The starting design is a nanobody directed at EutM, a putative bacterial ethanolamine utilization protein.

Target sequence: MKENKMAIKNAIGILETKGFAPLVLGADTAVKAANVDVVEWRQVGSGYVSFVIEGDVAAVRAAIDAATDAASRIGEVISQLVIPRPVDELDESFNRKSK

Starting nanobody: QVQLQESGGGLVQAGGSLRLSCAASGNVSSIFLTGWYRQAPGKERELVASITFNGITGYADSVKGRFTISRDNAKNTVYLQMNSLKPEDTAVYYCAAKRLEGIVSIRLRPSEADYWGQGTQVTVSS

Residues are numbered sequentially along each chain, not by an antibody scheme. The structures here are computed, so every effect on binding is a prediction and not a measurement.

The nanobody sits across a helix and a strand of the target. Its CDR3 runs alongside the strand, with G102, V104 and I106 making backbone hydrogen bonds to target Q43, W41 and V39. Binder F32, T52, I56, L100 and I106 gather around target W41, while F53 and N54 of CDR2 face the helix. Each variant is compared with the reference, the best design so far, which is initially this one.

The replacement L100F changes a CDR3 leucine that lies against target F20, W41 and Q43. The variant is predicted to bind better and becomes the reference. Phenylalanine keeps those contacts and also reaches target R42 and V49. Its broad ring probably fills this partly aromatic patch more completely.

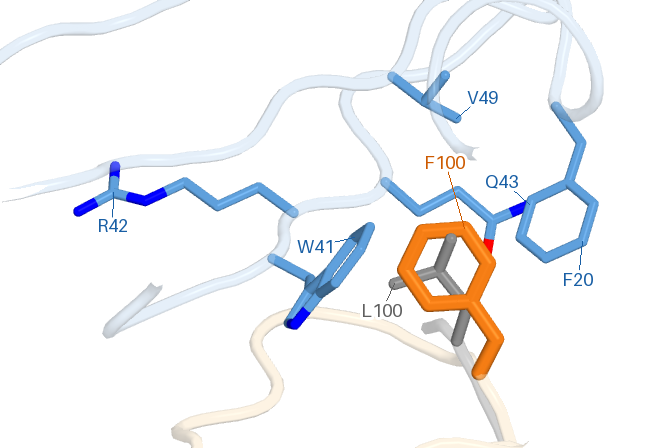
L100F among target F20, W41, R42, Q43 and V49, with the old side chain gray, the new one orange and target residues blue. Only one of the repeated predictions is pictured each time, with dashes for its possible hydrogen bonds; only those that persist from model to model count as bonds in the text.

In CDR2, F53I replaces a ring that rests on target F20 and V24. Predicted binding is weaker, so F53 stays. Isoleucine still meets F20 but loses V24, which suggests that spanning this stretch of helix takes reach as well as hydrophobicity.

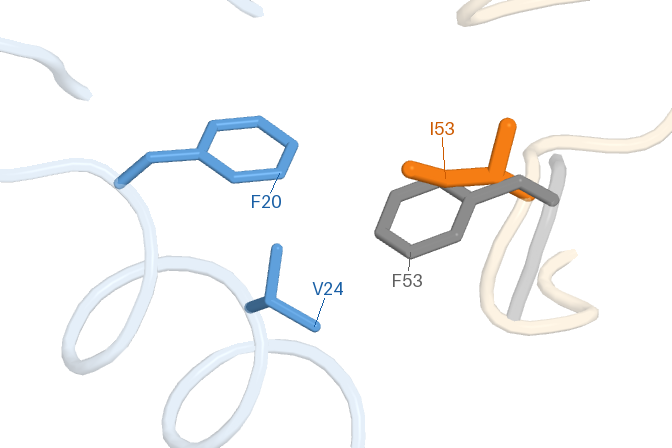
F53I beside target F20 and V24.

I103V and L108P come together in CDR3, where I103 lies against target E40 and R42 and L108 has no lasting target contact. This variant is predicted to bind better, and both replacements enter the reference. V103 retains R42, and P108 stays clear of the target. Nearby, binder G102 gains a hydrogen bond to target Q43, and V104 settles against target W41. The loop may be better seated, though neither replacement can be credited alone.

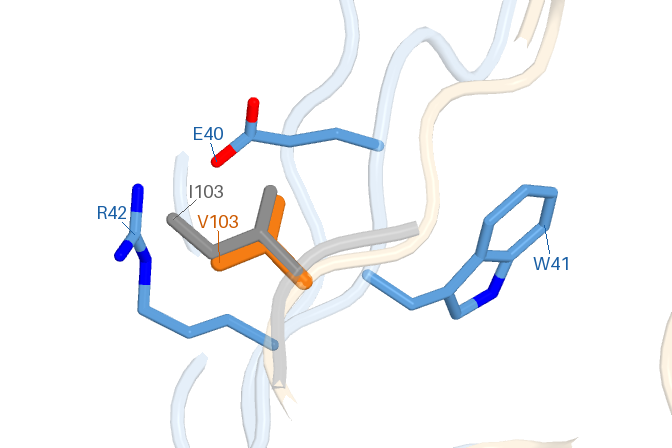
I103V with target E40, W41 and R42.

E101D shortens a binder side chain that grazes target Q43, while V103I restores isoleucine where valine contacts target R42. The pair is predicted to bind worse and is dropped. D101 still grazes Q43 and I103 regains target E40, but binder V104 and I106 lose their packing against target W41. A contact gained locally can come with losses farther along the loop.

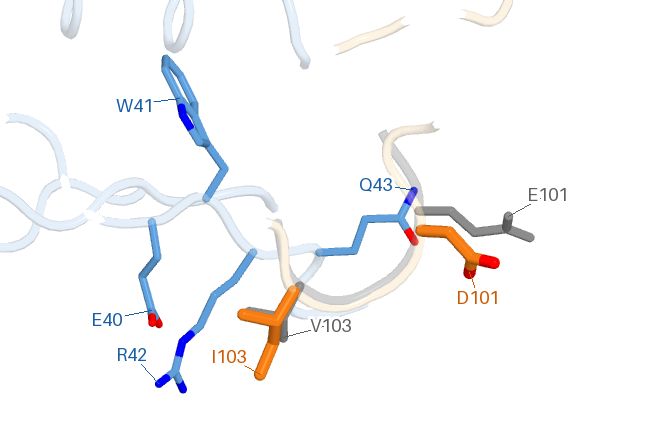
V103I and E101D with target E40, W41, R42 and Q43.

L33V alters a CDR1 residue that makes no consistent contact with the target. Predicted binding is much weaker, and L33 is retained. Valine makes no contact either, yet binder V104 loses its packing against target W41. One plausible reading is that leucine supports the binding loops from within the nanobody.

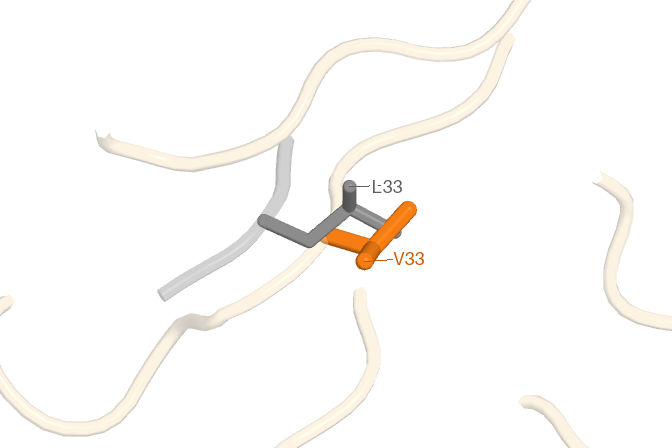
L33V, with no target residue near enough to be drawn.

The next variant combines N54S with F100H. Binder N54 brushes target V24 and D28, while F100 covers target F20, W41, R42, Q43 and V49 and makes a backbone hydrogen bond to Q43. The combination is predicted to bind far worse and is set aside. It has no reliable placement on the target. A smaller, more polar histidine may suit the F100 patch poorly, but N54S could contribute too.

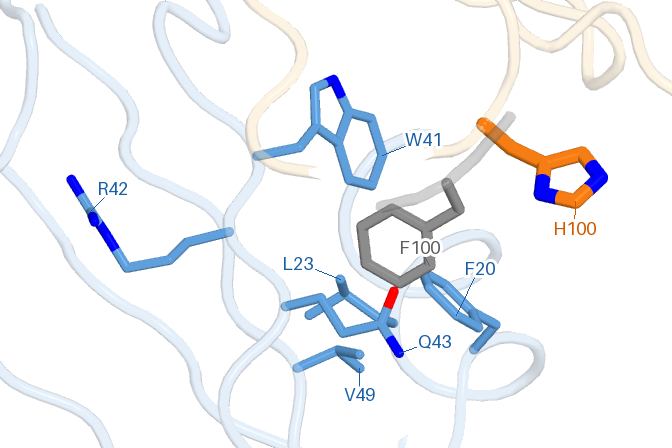
F100H with target F20, L23, W41, R42, Q43 and V49.

S105R lengthens a CDR3 residue that lightly touches target V39, E40 and W41. Predicted binding is stronger, and R105 joins the reference. Arginine only skims V39 and E40, so the contacts do not explain the gain. Attraction to the acidic E40 is conceivable, although no salt bridge appears.

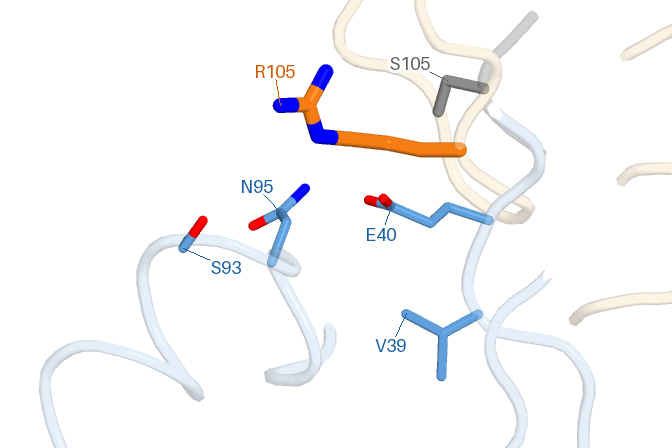
S105R near target V39, E40, S93 and N95.

I56K puts a charge in CDR2, where isoleucine nestles among target A27, V31, V38 and W41. The variant is predicted to bind much worse, so I56 remains. Lysine forms a salt bridge with target D28, but the nanobody shifts. Binder F53 leaves target V24, I106 leaves target V38, and G102 loses a hydrogen bond to target Q43. The salt bridge apparently cannot repay the loss of hydrophobic packing.

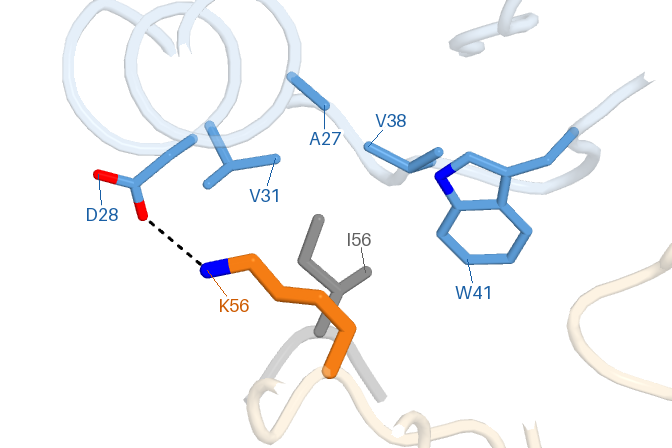
I56K with target A27, D28, V31, V38 and W41.

L33T and R105Y change two lightly engaged binder residues: in the current reference L33 just reaches target W41, and R105 skims target V39 and E40. Predicted binding is far weaker, and neither is kept. The complex has no dependable arrangement. Threonine is short and beta-branched like the earlier valine, which makes position 33 a suspect, though tyrosine's share is unknown.

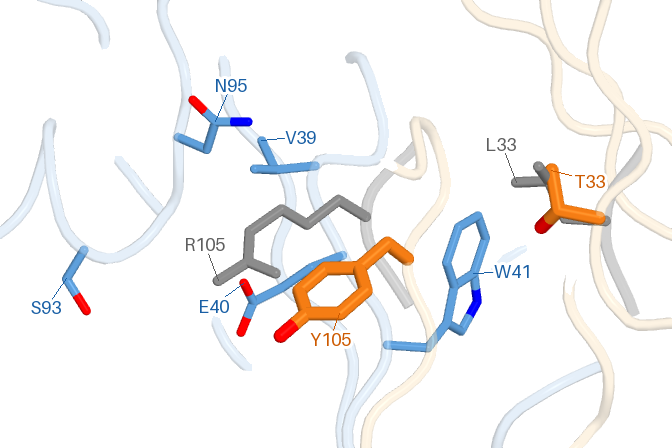
R105Y and L33T laid onto the earlier design's pose, with target V39, E40, W41, S93 and N95.

F100H now appears with V104L. Binder F100 fills the patch around target F20, W41 and V49, and V104 meets W41 through both packing and a backbone hydrogen bond. This pair is predicted to bind much worse and is discarded. Its position on the target is uncertain. Both variants carrying H100 fare badly, which points toward histidine without isolating it.

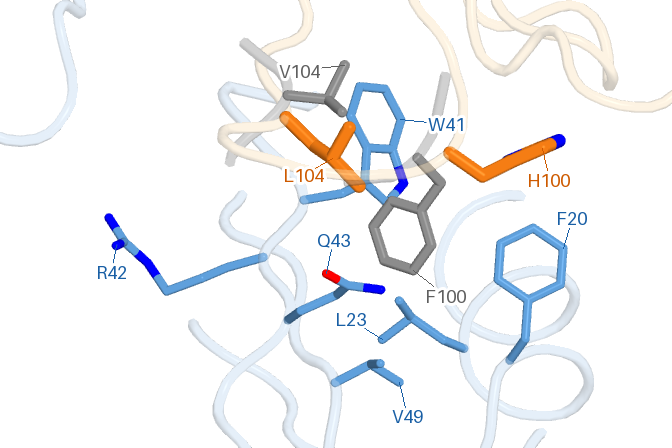
F100H and V104L laid onto the earlier design's pose, with target F20, L23, W41, R42, Q43 and V49.

I56S places a small polar residue where the binder's isoleucine contacts target A27, V31, V38 and W41. Predicted binding is much weaker, and the reference stands. Serine only brushes V38 and W41, and binder I106 loses V38 as well. Taken with the lysine result, this suggests that the site needs nonpolar bulk.

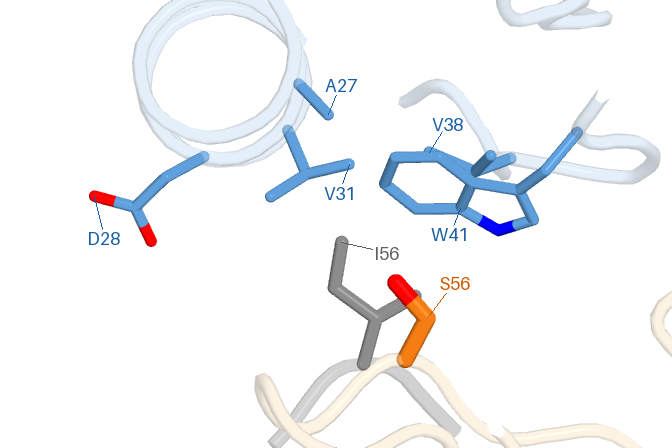
I56S with target A27, D28, V31, V38 and W41.

R109N replaces a CDR3 arginine that has no persistent contact with the target. Predicted binding is essentially unchanged, and R109 stays. Asparagine rests against target S98 and hydrogen-bonds to its backbone. That residue is near the end of the chain, where a possibly mobile, exposed contact may be worth little.

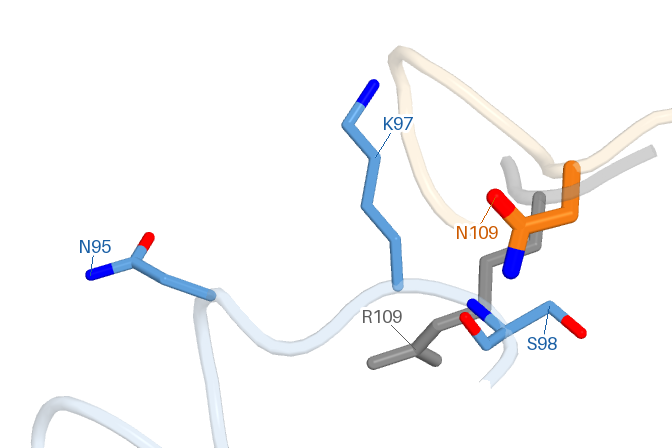
R109N near target N95, K97 and S98.

T52Y enlarges a CDR2 residue lying against target W41, and E101N removes the charge from a CDR3 residue grazing target Q43. Together they are predicted to bind far worse and are not adopted. No trustworthy pose emerges. Tyrosine may crowd the already enclosed W41, but position 101 also changed in an earlier weaker variant, so the cause is unresolved.

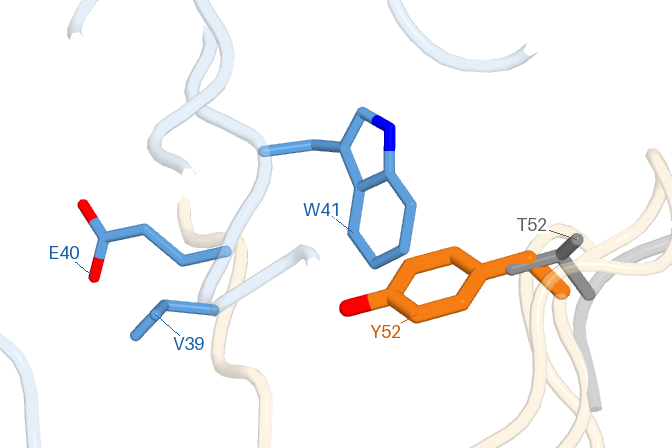
T52Y laid onto the earlier design's pose, with target V39, E40 and W41.

L33A and I106V both trim binder side chains. L33 just reaches target W41, while I106 contacts target V38, V39 and W41 and pairs with the V39 backbone. Predicted binding is far weaker, so both original residues stay. The nanobody cannot be placed with confidence. This again fits a supporting role for L33, although valine at 106 may also cover the strand less well.

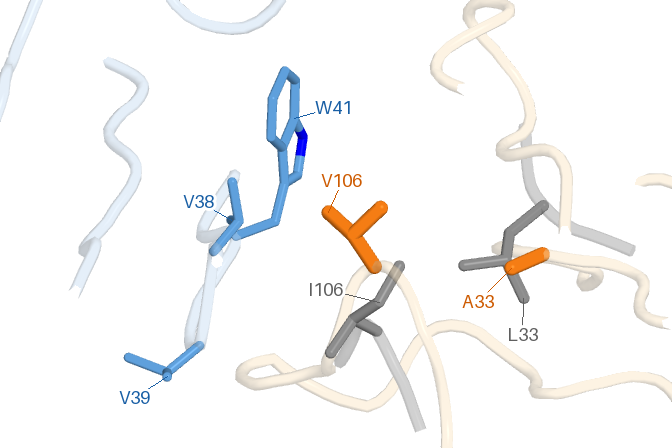
I106V and L33A with target V38, V39 and W41.

R109Y puts an aromatic ring in place of the binder arginine that stays clear of the target. The variant is predicted to bind about as well as the reference, which is kept. Tyrosine finds no lasting contact either. Position 109 seems tolerant because it lies outside the main interface.

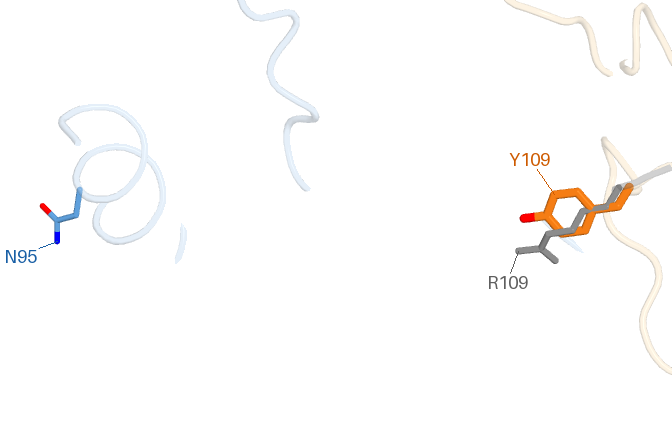
R109Y near target N95.

V103L enlarges the CDR3 valine, which in the current reference touches target E40 and R42. Predicted binding hardly changes, and V103 is retained. Leucine meets the same residues, probably because their long, flexible side chains accommodate either shape.

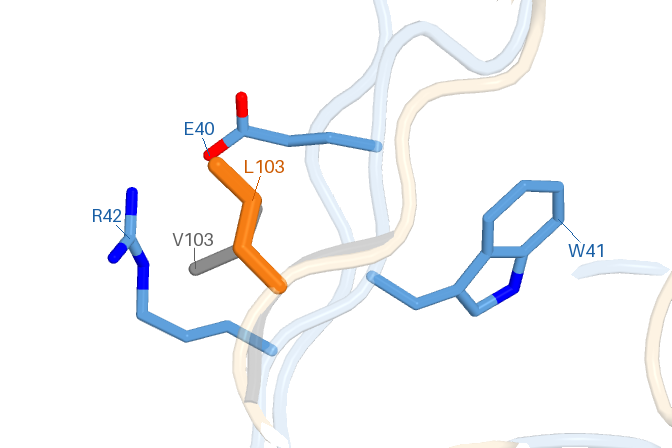
V103L with target E40, W41 and R42.

F53L and I56V make CDR2 smaller while keeping it hydrophobic. F53 rests on target F20 and V24, and I56 on target A27, V31, V38 and W41. The variant is predicted to bind much worse and is dropped. It has no well-defined pose. Lost bulk at either position would fit the earlier single replacements, but the two effects cannot be separated here.

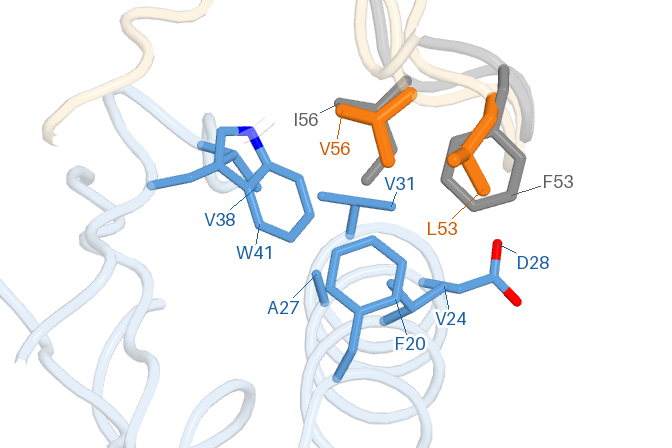
I56V and F53L with target F20, V24, A27, D28, V31, V38 and W41.

F32L and F53E replace two binder rings, F32 against target F20 and W41, and F53 against target F20 and V24. Predicted binding is far weaker, and both phenylalanines stay. The placement of this variant is unreliable. Removing aromatic cover from F20 while bringing a charge to a nonpolar surface is a likely cause, with each replacement's share unknown.

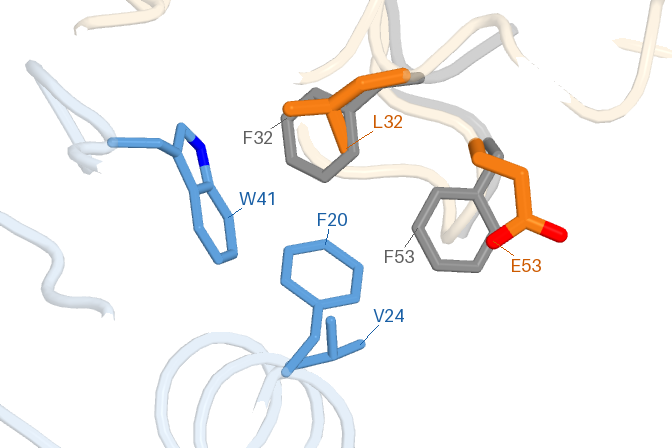
F32L and F53E with target F20, V24 and W41.

The best design overall carries L100F, I103V, S105R and L108P. It is predicted to bind far better than the start, and its interface is modeled with confidence.

Final nanobody: QVQLQESGGGLVQAGGSLRLSCAASGNVSSIFLTGWYRQAPGKERELVASITFNGITGYADSVKGRFTISRDNAKNTVYLQMNSLKPEDTAVYYCAAKRFEGVVRIRPRPSEADYWGQGTQVTVSS

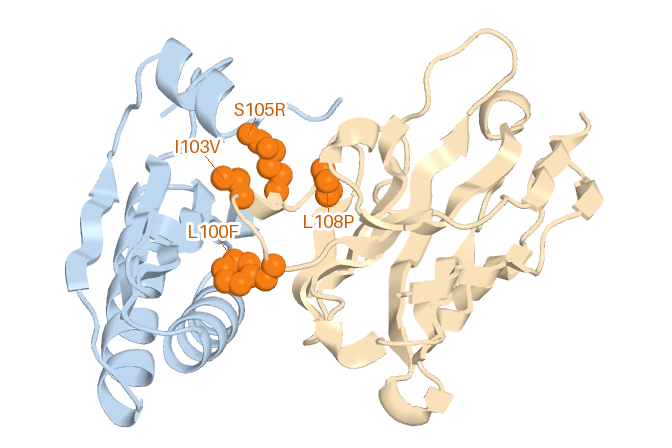
The whole final complex, with the target pale blue, the binder pale orange and side chains that differ from the start as orange spheres.

For this target, the predictions favor a binder that pairs with the exposed strand and covers the hydrophobic surface beside it. The backbones of binder G102, V104 and I106 hold target Q43, W41 and V39, while F32, T52, I56, F100, V104 and I106 enclose target W41. The clearest side-chain preferences are phenylalanine at binder position 100, reaching to target V49, phenylalanine at 53, spanning target F20 and V24, and a bulky nonpolar residue such as isoleucine at 56. Leucine at 33 is favored despite its slight contact, and arginine at 105 is favored over serine for reasons the contacts leave open. Binder position 103 accepts valine or leucine, and 109 tolerates varied chemistry.

The predictions argue against shrinking L33 or F53 and against making position 56 charged or small and polar, even when a salt bridge results. Histidine at 100 and tyrosine at 52 also look unfavorable, though that evidence comes only from paired replacements.